Side-chain replacements in a minibinder against 2-C-methyl-D-erythritol 2,4-cyclodiphosphate synthase

The target, a bacterial enzyme of isoprenoid biosynthesis: MIKVAIGQDSHRFEPEGSGKKLVLGGITIDGCPGLEGNSDADVVLHALTNAVSGITCVNILGEVADRMCREGITDSRAYLREALRHMKKEARILHVSISIEALRPKLSPHIERMRTSLAGLLGIEPGSIGITATTGEGLTEFGKGNGIFCTVILTADVPAE

The starting binder, a 63-residue miniprotein: MAFDVSSYIFYENDGVTREVYRRARAANEREVADLRADARAEARDLRERGYEIEDPQFFARRV

A model of the two together, with the target as the first chain:
Amino acid sequence: MIKVAIGQDSHRFEPEGSGKKLVLGGITIDGCPGLEGNSDADVVLHALTNAVSGITCVNILGEVADRMCREGITDSRAYLREALRHMKKEARILHVSISIEALRPKLSPHIERMRTSLAGLLGIEPGSIGITATTGEGLTEFGKGNGIFCTVILTADVPAE
Amino acid sequence: MAFDVSSYIFYENDGVTREVYRRARAANEREVADLRADARAEARDLRERGYEIEDPQFFARRV
Repeated sequence: MIKVAIGQDSHRFEPEGSGKKLVLGGITIDGCPGLEGNSDADVVLHALTNAVSGITCVNILGEVADRMCREGITDSRAYLREALRHMKKEARILHVSISIEALRPKLSPHIERMRTSLAGLLGIEPGSIGITATTGEGLTEFGKGNGIFCTVILTADVPAE
Repeated sequence: MAFDVSSYIFYENDGVTREVYRRARAANEREVADLRADARAEARDLRERGYEIEDPQFFARRV
């Protein structure tokens, strides 16, 4: 059975000079402030985690992730793993489409590294992960450089029960 | 007082992100600490084999 789910997340940039690193799709990107949040605030992994929860119907972001974070887990890859463990054993992620709205950083130099990182975390080929980015013509707070917005669409083949 | 315990070790192998994910039941806080020490030992073994290993992450949830 083919299931499709969507996940979204957004984060505001930290104040200039905060020193927090920017992490997107599991990779660190230099030359841009990090995102606000108690975790590493990886908005791509958070949106992806929400998309996986859309398949499993088990929410991780919110109470579960907040508890993990209070116990010292600030790496969003761990939140993604928690969502993935609820997928049925025979289920397969077929394709992931990721759309990012941001003025900064320039994302095109980082897309291949993000695809490789996400592929490793999901156990799928990088060719099954599409990443696009837009500034939205500067029409949004994200396009004005105040934060980053991410949408993920995920397609999975889930065994019929 | 039992715990559901998860540990996460992320590393790179030939430019690909890899993960060691462990999940276990612990009967008490002493067993939780033993599982945390096991995760740290596993990370040390991977580092000794030449992998660049981030510190293990650990989550214990009362059940």

The site is a largely helical patch of the target, where nonpolar Met68, Ala78 and Leu121 and the loop residue Ile73 lie among charged side chains: Arg67, Glu71, Asp75, Arg77, Arg81, Glu82 and Arg85. The binder meets it with a three-stranded sheet. Strand 1 presents Tyr8 and Phe10, strand 2 presents Thr17, Glu19, Tyr21 and Arg23, and strand 3 presents Gln57, Phe59 and Arg61.

All structures and effects described here are model predictions, and none has been checked by experiment. Each mutant is built on, and compared with, the working design, meaning the best one so far. Replacements are always in the binder, and any residue numbered above 63 is the target's.

We begin with T17E/E19Q, for which predicted affinity falls. In the starting design, Thr17 rests against target Leu121 and Glu19 forms a salt bridge with Arg81. The mutant puts a charge where a leucine was the neighbor and neutralizes the arginine's partner. Either could matter, but it has no reliable pose in which to look for new contacts.

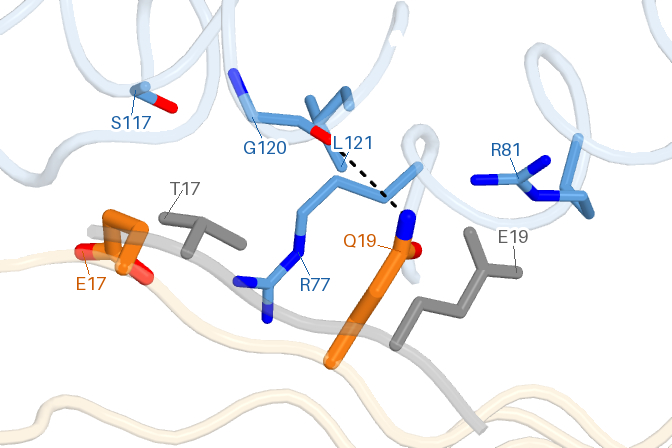
T17E/E19Q near target Arg77, Arg81 and Leu121, with old side chains in gray, new ones in orange and target residues in blue. Dashes in these pictures mark polar contacts in a single prediction; the text follows the consensus of the predictions, so the two can differ.

E19Q/R47A/R61Y also gives a predicted loss. The Glu19 salt bridge is again given up, Arg47 on the binder's helix has no lasting target contact, and Arg61 lies near the like charges of Arg67 and Arg85. Any relief from that repulsion is evidently not enough, and the complex cannot be modelled with confidence.

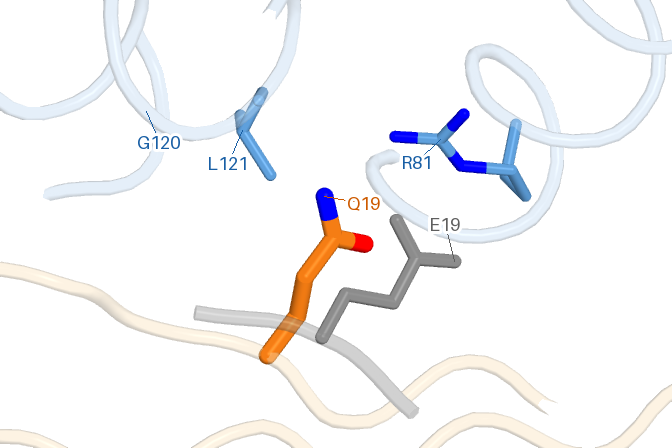
E19Q beside target Arg81, Gly120 and Leu121.

R23T/E54Q/F58L is predicted to bind better and becomes the working design. Arg23 lay against target Arg85, positive beside positive, whereas the short, neutral Thr23 makes no steady contact. Position 54 stays clear of the target, and Leu58 only grazes Ile73, much as Phe58 did. Reduced repulsion is a plausible cause, though the replacements are not separated. The gain comes even though Tyr8 loses Met68 and its hydrogen bond to Glu82, and Phe10 loses Leu121.

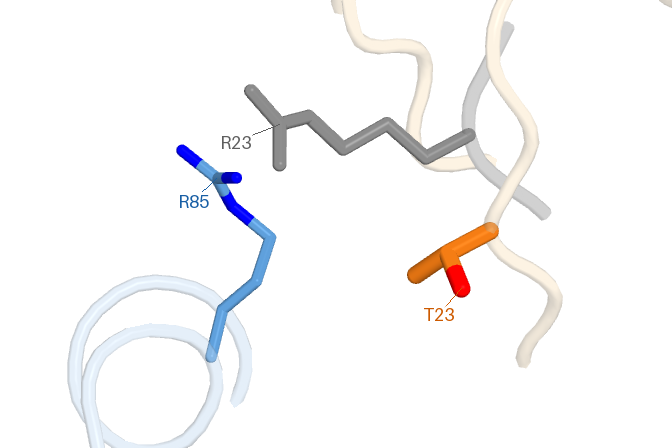
R23T beside target Arg85.

With F10A/T23I/Q57D, predicted affinity falls sharply and no dependable pose remains. In the working design, Phe10 covers target Asp75, Arg77 and Ala78, Gln57 leans on Ile73, and Thr23 is out of contact. An alanine methyl cannot fill the space of a phenyl ring, which makes F10A a natural suspect, although it is not tested alone.

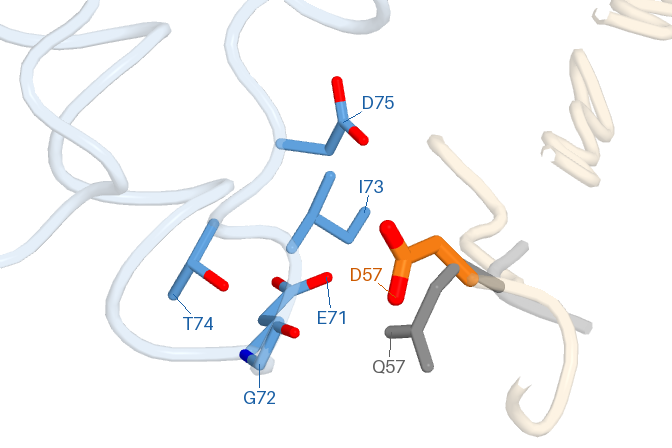
Q57D laid onto the earlier design's pose, near target Glu71, Ile73 and Asp75.

The single replacement Y8R brings a large predicted loss. Tyr8 packs against target Ala78 and Arg81, offering a flat ring to a methyl group and an arginine side chain. The new arginine has no trustworthy placement. It probably fails to reproduce that packing while bringing a positive charge close to Arg81.

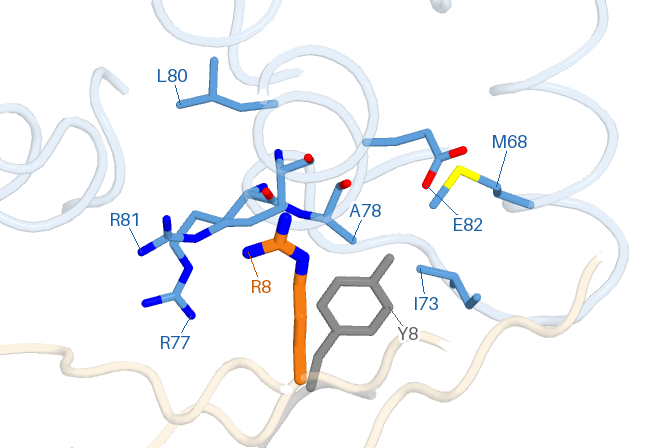
Y8R laid onto the earlier design's pose, among target Met68, Ala78, Arg81 and Glu82.

E19W/L58W/F59H is predicted to bind much worse, and its position on the target is uncertain. Tryptophans replace both the salt-bridge partner of Arg81 and a leucine that only brushes Ile73. Histidine replaces Phe59, which nestles among target Arg67, Met68, Glu71, Ile73 and Glu82. A smaller, more polar ring may suit the methionine and isoleucine poorly, but the added bulk elsewhere could also be responsible.

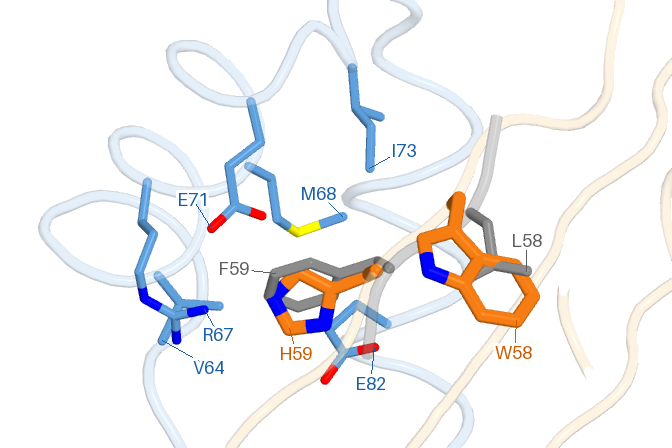
F59H and L58W near target Arg67, Met68, Glu71 and Ile73.

For F10P/R61Y, predicted affinity drops steeply. Proline removes the ring lying over Arg77 and Ala78, and it lacks the backbone NH that strands use to pair. Arg61, in this working design, forms a salt bridge with target Glu82 and packs against Arg85, and tyrosine cannot supply its charge. No convincing complex emerges to distinguish these costs.

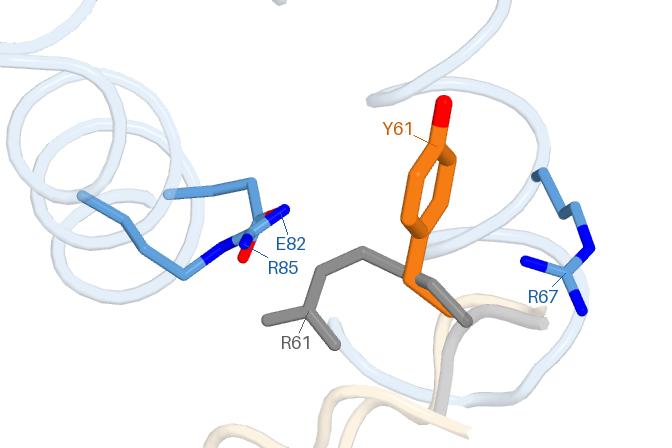
R61Y beside target Arg67, Glu82 and Arg85.

T17S/Y21H/Q57N produces a large predicted loss, again without a reliable pose. Thr17 currently hydrogen-bonds to the backbone of target Gly26, Tyr21 packs on Arg81, and Gln57 on Ile73. Each replacement looks conservative, and serine even keeps the hydroxyl. All are smaller, however, so together they may remove too much packing surface.

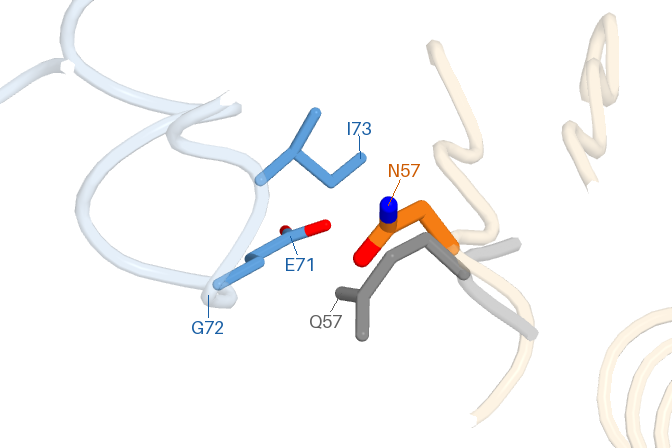
Q57N beside target Glu71, Gly72 and Ile73.

D4E/E19D/F59M is likewise predicted to bind far worse, with no well-defined complex. Asp4 only skims target Arg85. Aspartate at 19 keeps the charge but may not reach Arg81, and methionine at 59 stays hydrophobic but trades a rigid ring for a flexible chain. Preserving chemical class is not sufficient here, perhaps because length and shape also count.

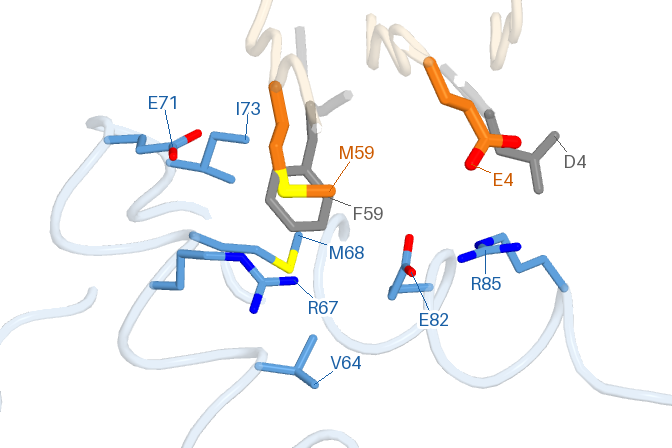
F59M and D4E with target Arg67, Met68, Ile73, Glu82 and Arg85.

Predicted affinity falls a long way with R18M/R61H. Arg18 makes only marginal contact with target Arg77, so attention goes to position 61, where a short and mostly neutral histidine would struggle to maintain the bridge to Glu82. This remains an inference, since the mutant cannot be placed confidently.

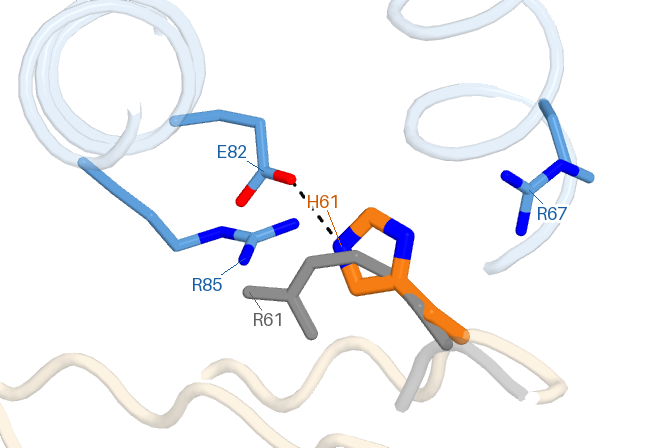
R61H beside target Arg67, Glu82 and Arg85.

T17E/Q57D yields a predicted gain and is carried forward. Position 17 exchanges its hydrogen bond to target Gly26 for a salt bridge with Arg77. Asp57 packs on Ile73 as the glutamine did, and Phe59 now also reaches Val64. Added negative charge plausibly suits this arginine-rich surface. Notice that each replacement appeared earlier in a losing mutant: a poor combination does not condemn all its members.

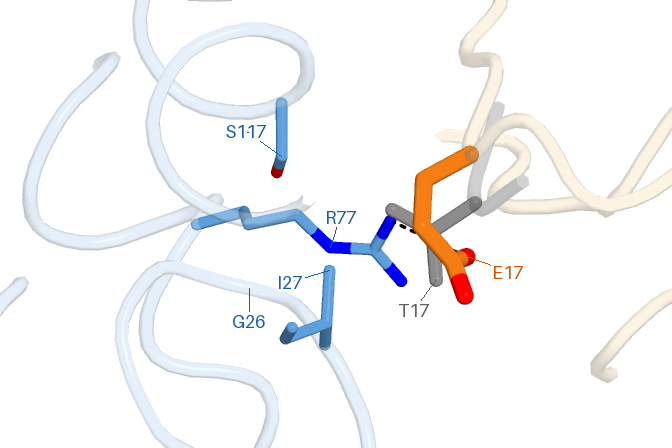
T17E near target Gly26, Ile27, Arg77 and Ser117.

With E19Q/T23R, there is a large predicted loss and no secure pose. The mutant gives up the Glu19 salt bridge to target Arg81 and restores the arginine that originally sat beside Arg85. Both replacements make strand 2 more positive opposite positive target residues, which may explain the result in this background.

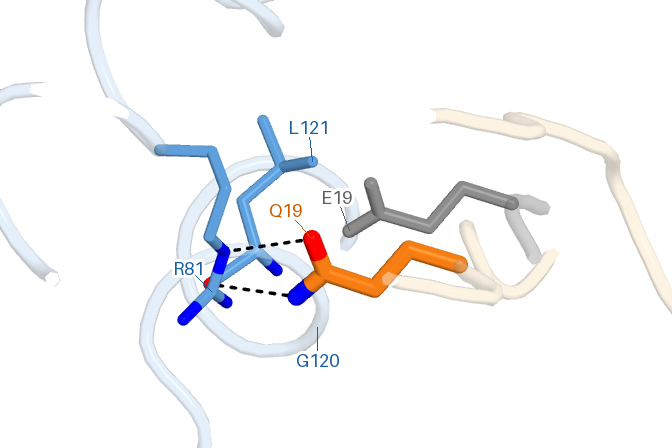
E19Q beside target Arg81, Gly120 and Leu121.

R61Y on its own is predicted to bind much worse. Arg61 has a mixed environment, close to the like charge of Arg85 but paired with Glu82. Tyrosine removes both the repulsion and the attraction, and the pose becomes unreliable. With the replacement isolated, we can infer that the salt bridge and packing are worth more than the repulsion costs.

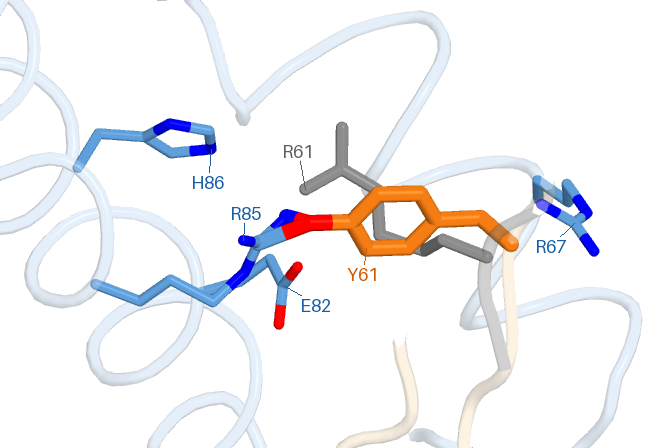
R61Y with target Arg67, Glu82, Arg85 and His86.

Y21S/F59D makes predicted affinity fall sharply, leaving no credible complex. Serine strips away the ring that lies on target Arg81. Aspartate puts a small, charged group where Phe59 touches Val64, Met68 and Ile73, with acidic Glu71 and Glu82 alongside. Lost packing and charge repulsion are both likely contributors.

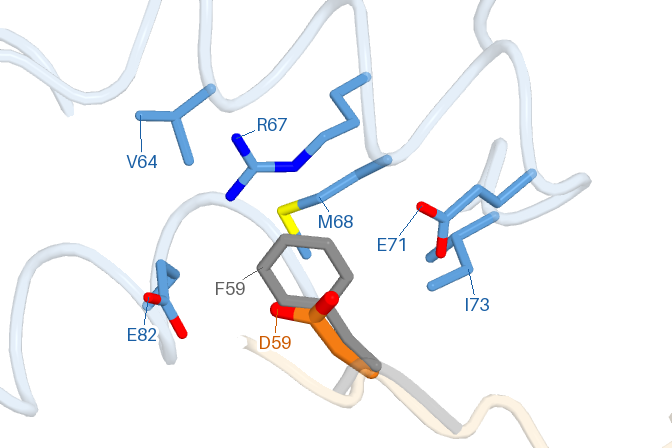
Y21S/F59D's position 59 laid onto the earlier design's pose, with F59D among target Val64, Met68, Glu71, Ile73 and Glu82.

For P56V, predicted affinity rises, and the mutant becomes the working design. Neither proline nor valine holds a contact with the target, so the effect is presumably indirect: valine favors strand geometry and restores a backbone NH, which may settle strand 3. Nearby, Gln54 gains a hydrogen bond to target Arg77, while Asp55 comes close to the like charge of Asp75. Glu17 loses its bridge to Arg77 and packs on target Ile27.

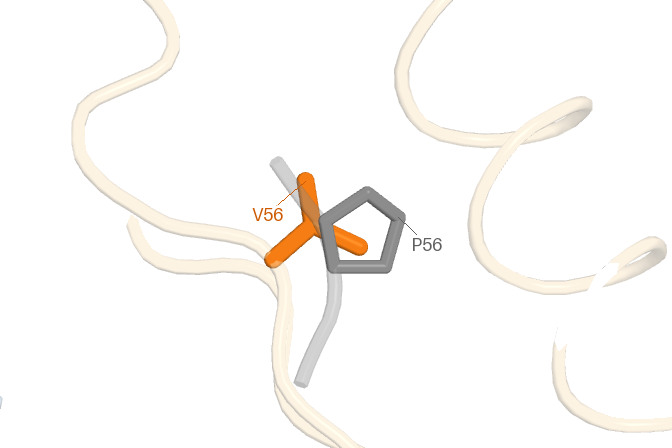
P56V, with no target residue near enough to be drawn.

E19Q/T23R/D55S is predicted to bind better and is kept. Ser55 hydrogen-bonds to target Asp75, replacing an acid that faced another acid. Gln19 gives up Arg81 but hydrogen-bonds to the backbone of Gly120. Arg23 again lies near Arg85, which now forms a salt bridge with binder Asp4. Recall that E19Q/T23R lost heavily before. Relief of repulsion at 55 is an attractive explanation for the reversal, but Val56 is also new since then, so D55S cannot take sole credit.

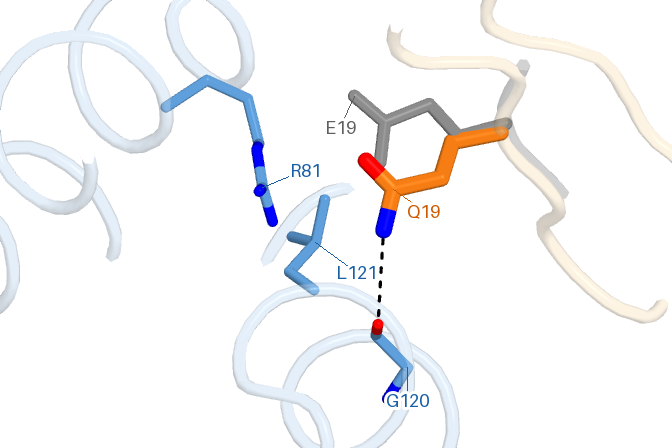
E19Q with target Arg81, Gly120 and Leu121.

Y8I/F10G/Y21Q leads to a large predicted loss. It removes the rings of Tyr8, Phe10 and Tyr21, which together cover the target's Asp75, Arg77, Ala78 and Arg81. Isoleucine and glutamine offer no comparable flat face, and glycine may also loosen the strand. No confident binding arrangement survives.

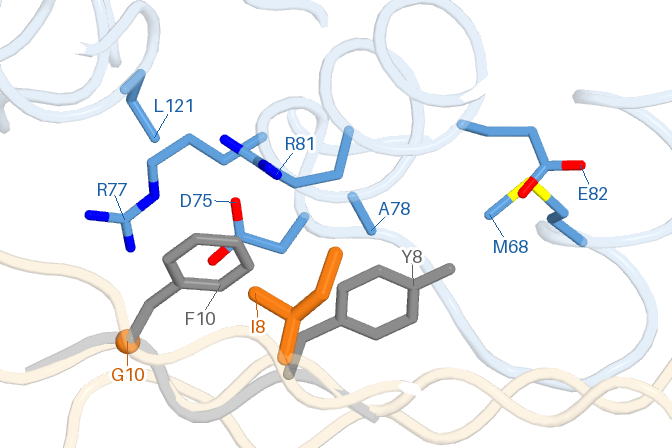
Y8I and F10G laid onto the earlier design's pose, near target Asp75, Arg77, Ala78 and Arg81.

With F10H/R23H, predicted affinity falls steeply and the pose is again uncertain. Removing the positive charge near target Arg85 might be expected to help, and threonine at 23 was acceptable earlier. Suspicion therefore rests on His10, whose smaller, polar ring may cover Arg77 and Ala78 less well than phenylalanine.

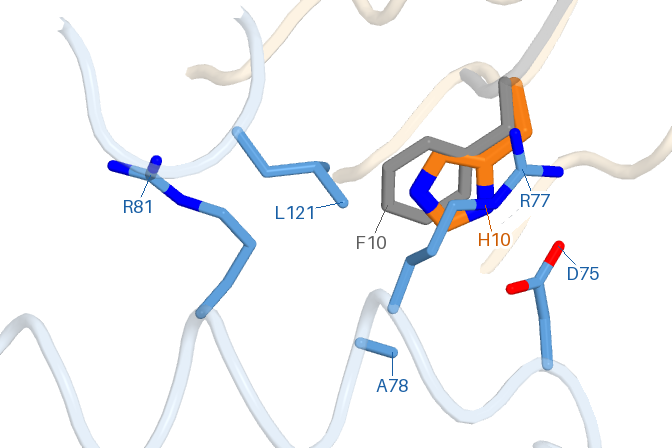
F10H laid onto the earlier design's pose, near target Asp75, Arg77 and Ala78.

F59E is predicted to bind far worse. Phe59 packs against Arg67, Met68, Glu71, Ile73 and Glu82, and its replacement leaves no reliable complex. Glutamate could in principle pair with Arg67, but it would also sit between target acids and against nonpolar side chains. This isolated change supports the inference that position 59 needs a large hydrophobic ring.

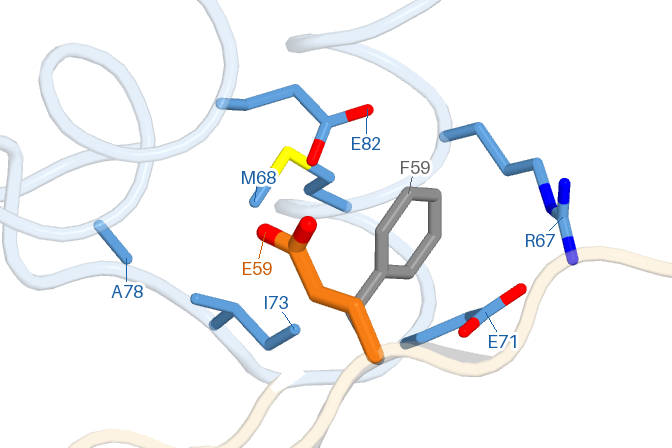
F59E laid onto the earlier design's pose, among target Arg67, Met68, Glu71, Ile73 and Glu82.

The best design overall is the working design reached with E19Q/T23R/D55S: MAFDVSSYIFYENDGVERQVYRRARAANEREVADLRADARAEARDLRERGYEIQSVDLFARRV

It differs from the start by T17E/E19Q/E54Q/D55S/P56V/Q57D/F58L, with position 23 back at arginine. It is predicted to bind far better than the starting binder, and its interface is modelled with confidence. In that model, Glu17 forms a salt bridge with target Arg113, and the backbones of binder Gly15 and Ala60 hydrogen-bond to Arg113 and Arg67, respectively.

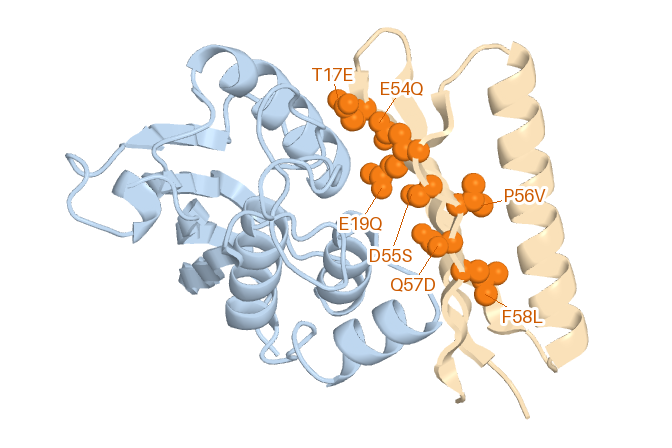
The final complex, with the target in pale blue, the binder in pale orange and side chains that differ from the start as orange spheres.

What the predictions favor against this target is an aromatic center on the binder's sheet: Tyr8 and Phe10 over the target's Arg77, Ala78 and Arg81, Tyr21 on Arg81, and Phe59 against Met68 and Ile73. They also favor Arg61 opposite Glu82. Single replacements support positions 8, 59 and 61, while the case for 10 and 21 rests on combined mutants.

Around that center, the predictions favor polar groups matched to their neighbors: acids at 4 and 17 near target arginines, Gln54 toward Arg77, a neutral hydrogen-bonding residue at 55 opposite Asp75, and a strand-forming valine at 56. Positions 19 and 23 depend on context, and Gln19 succeeds only in the design that also has Ser55 and Val56. The changes to avoid are shrinking the central rings, making them polar or charged, and removing Arg61 merely because a like charge lies nearby.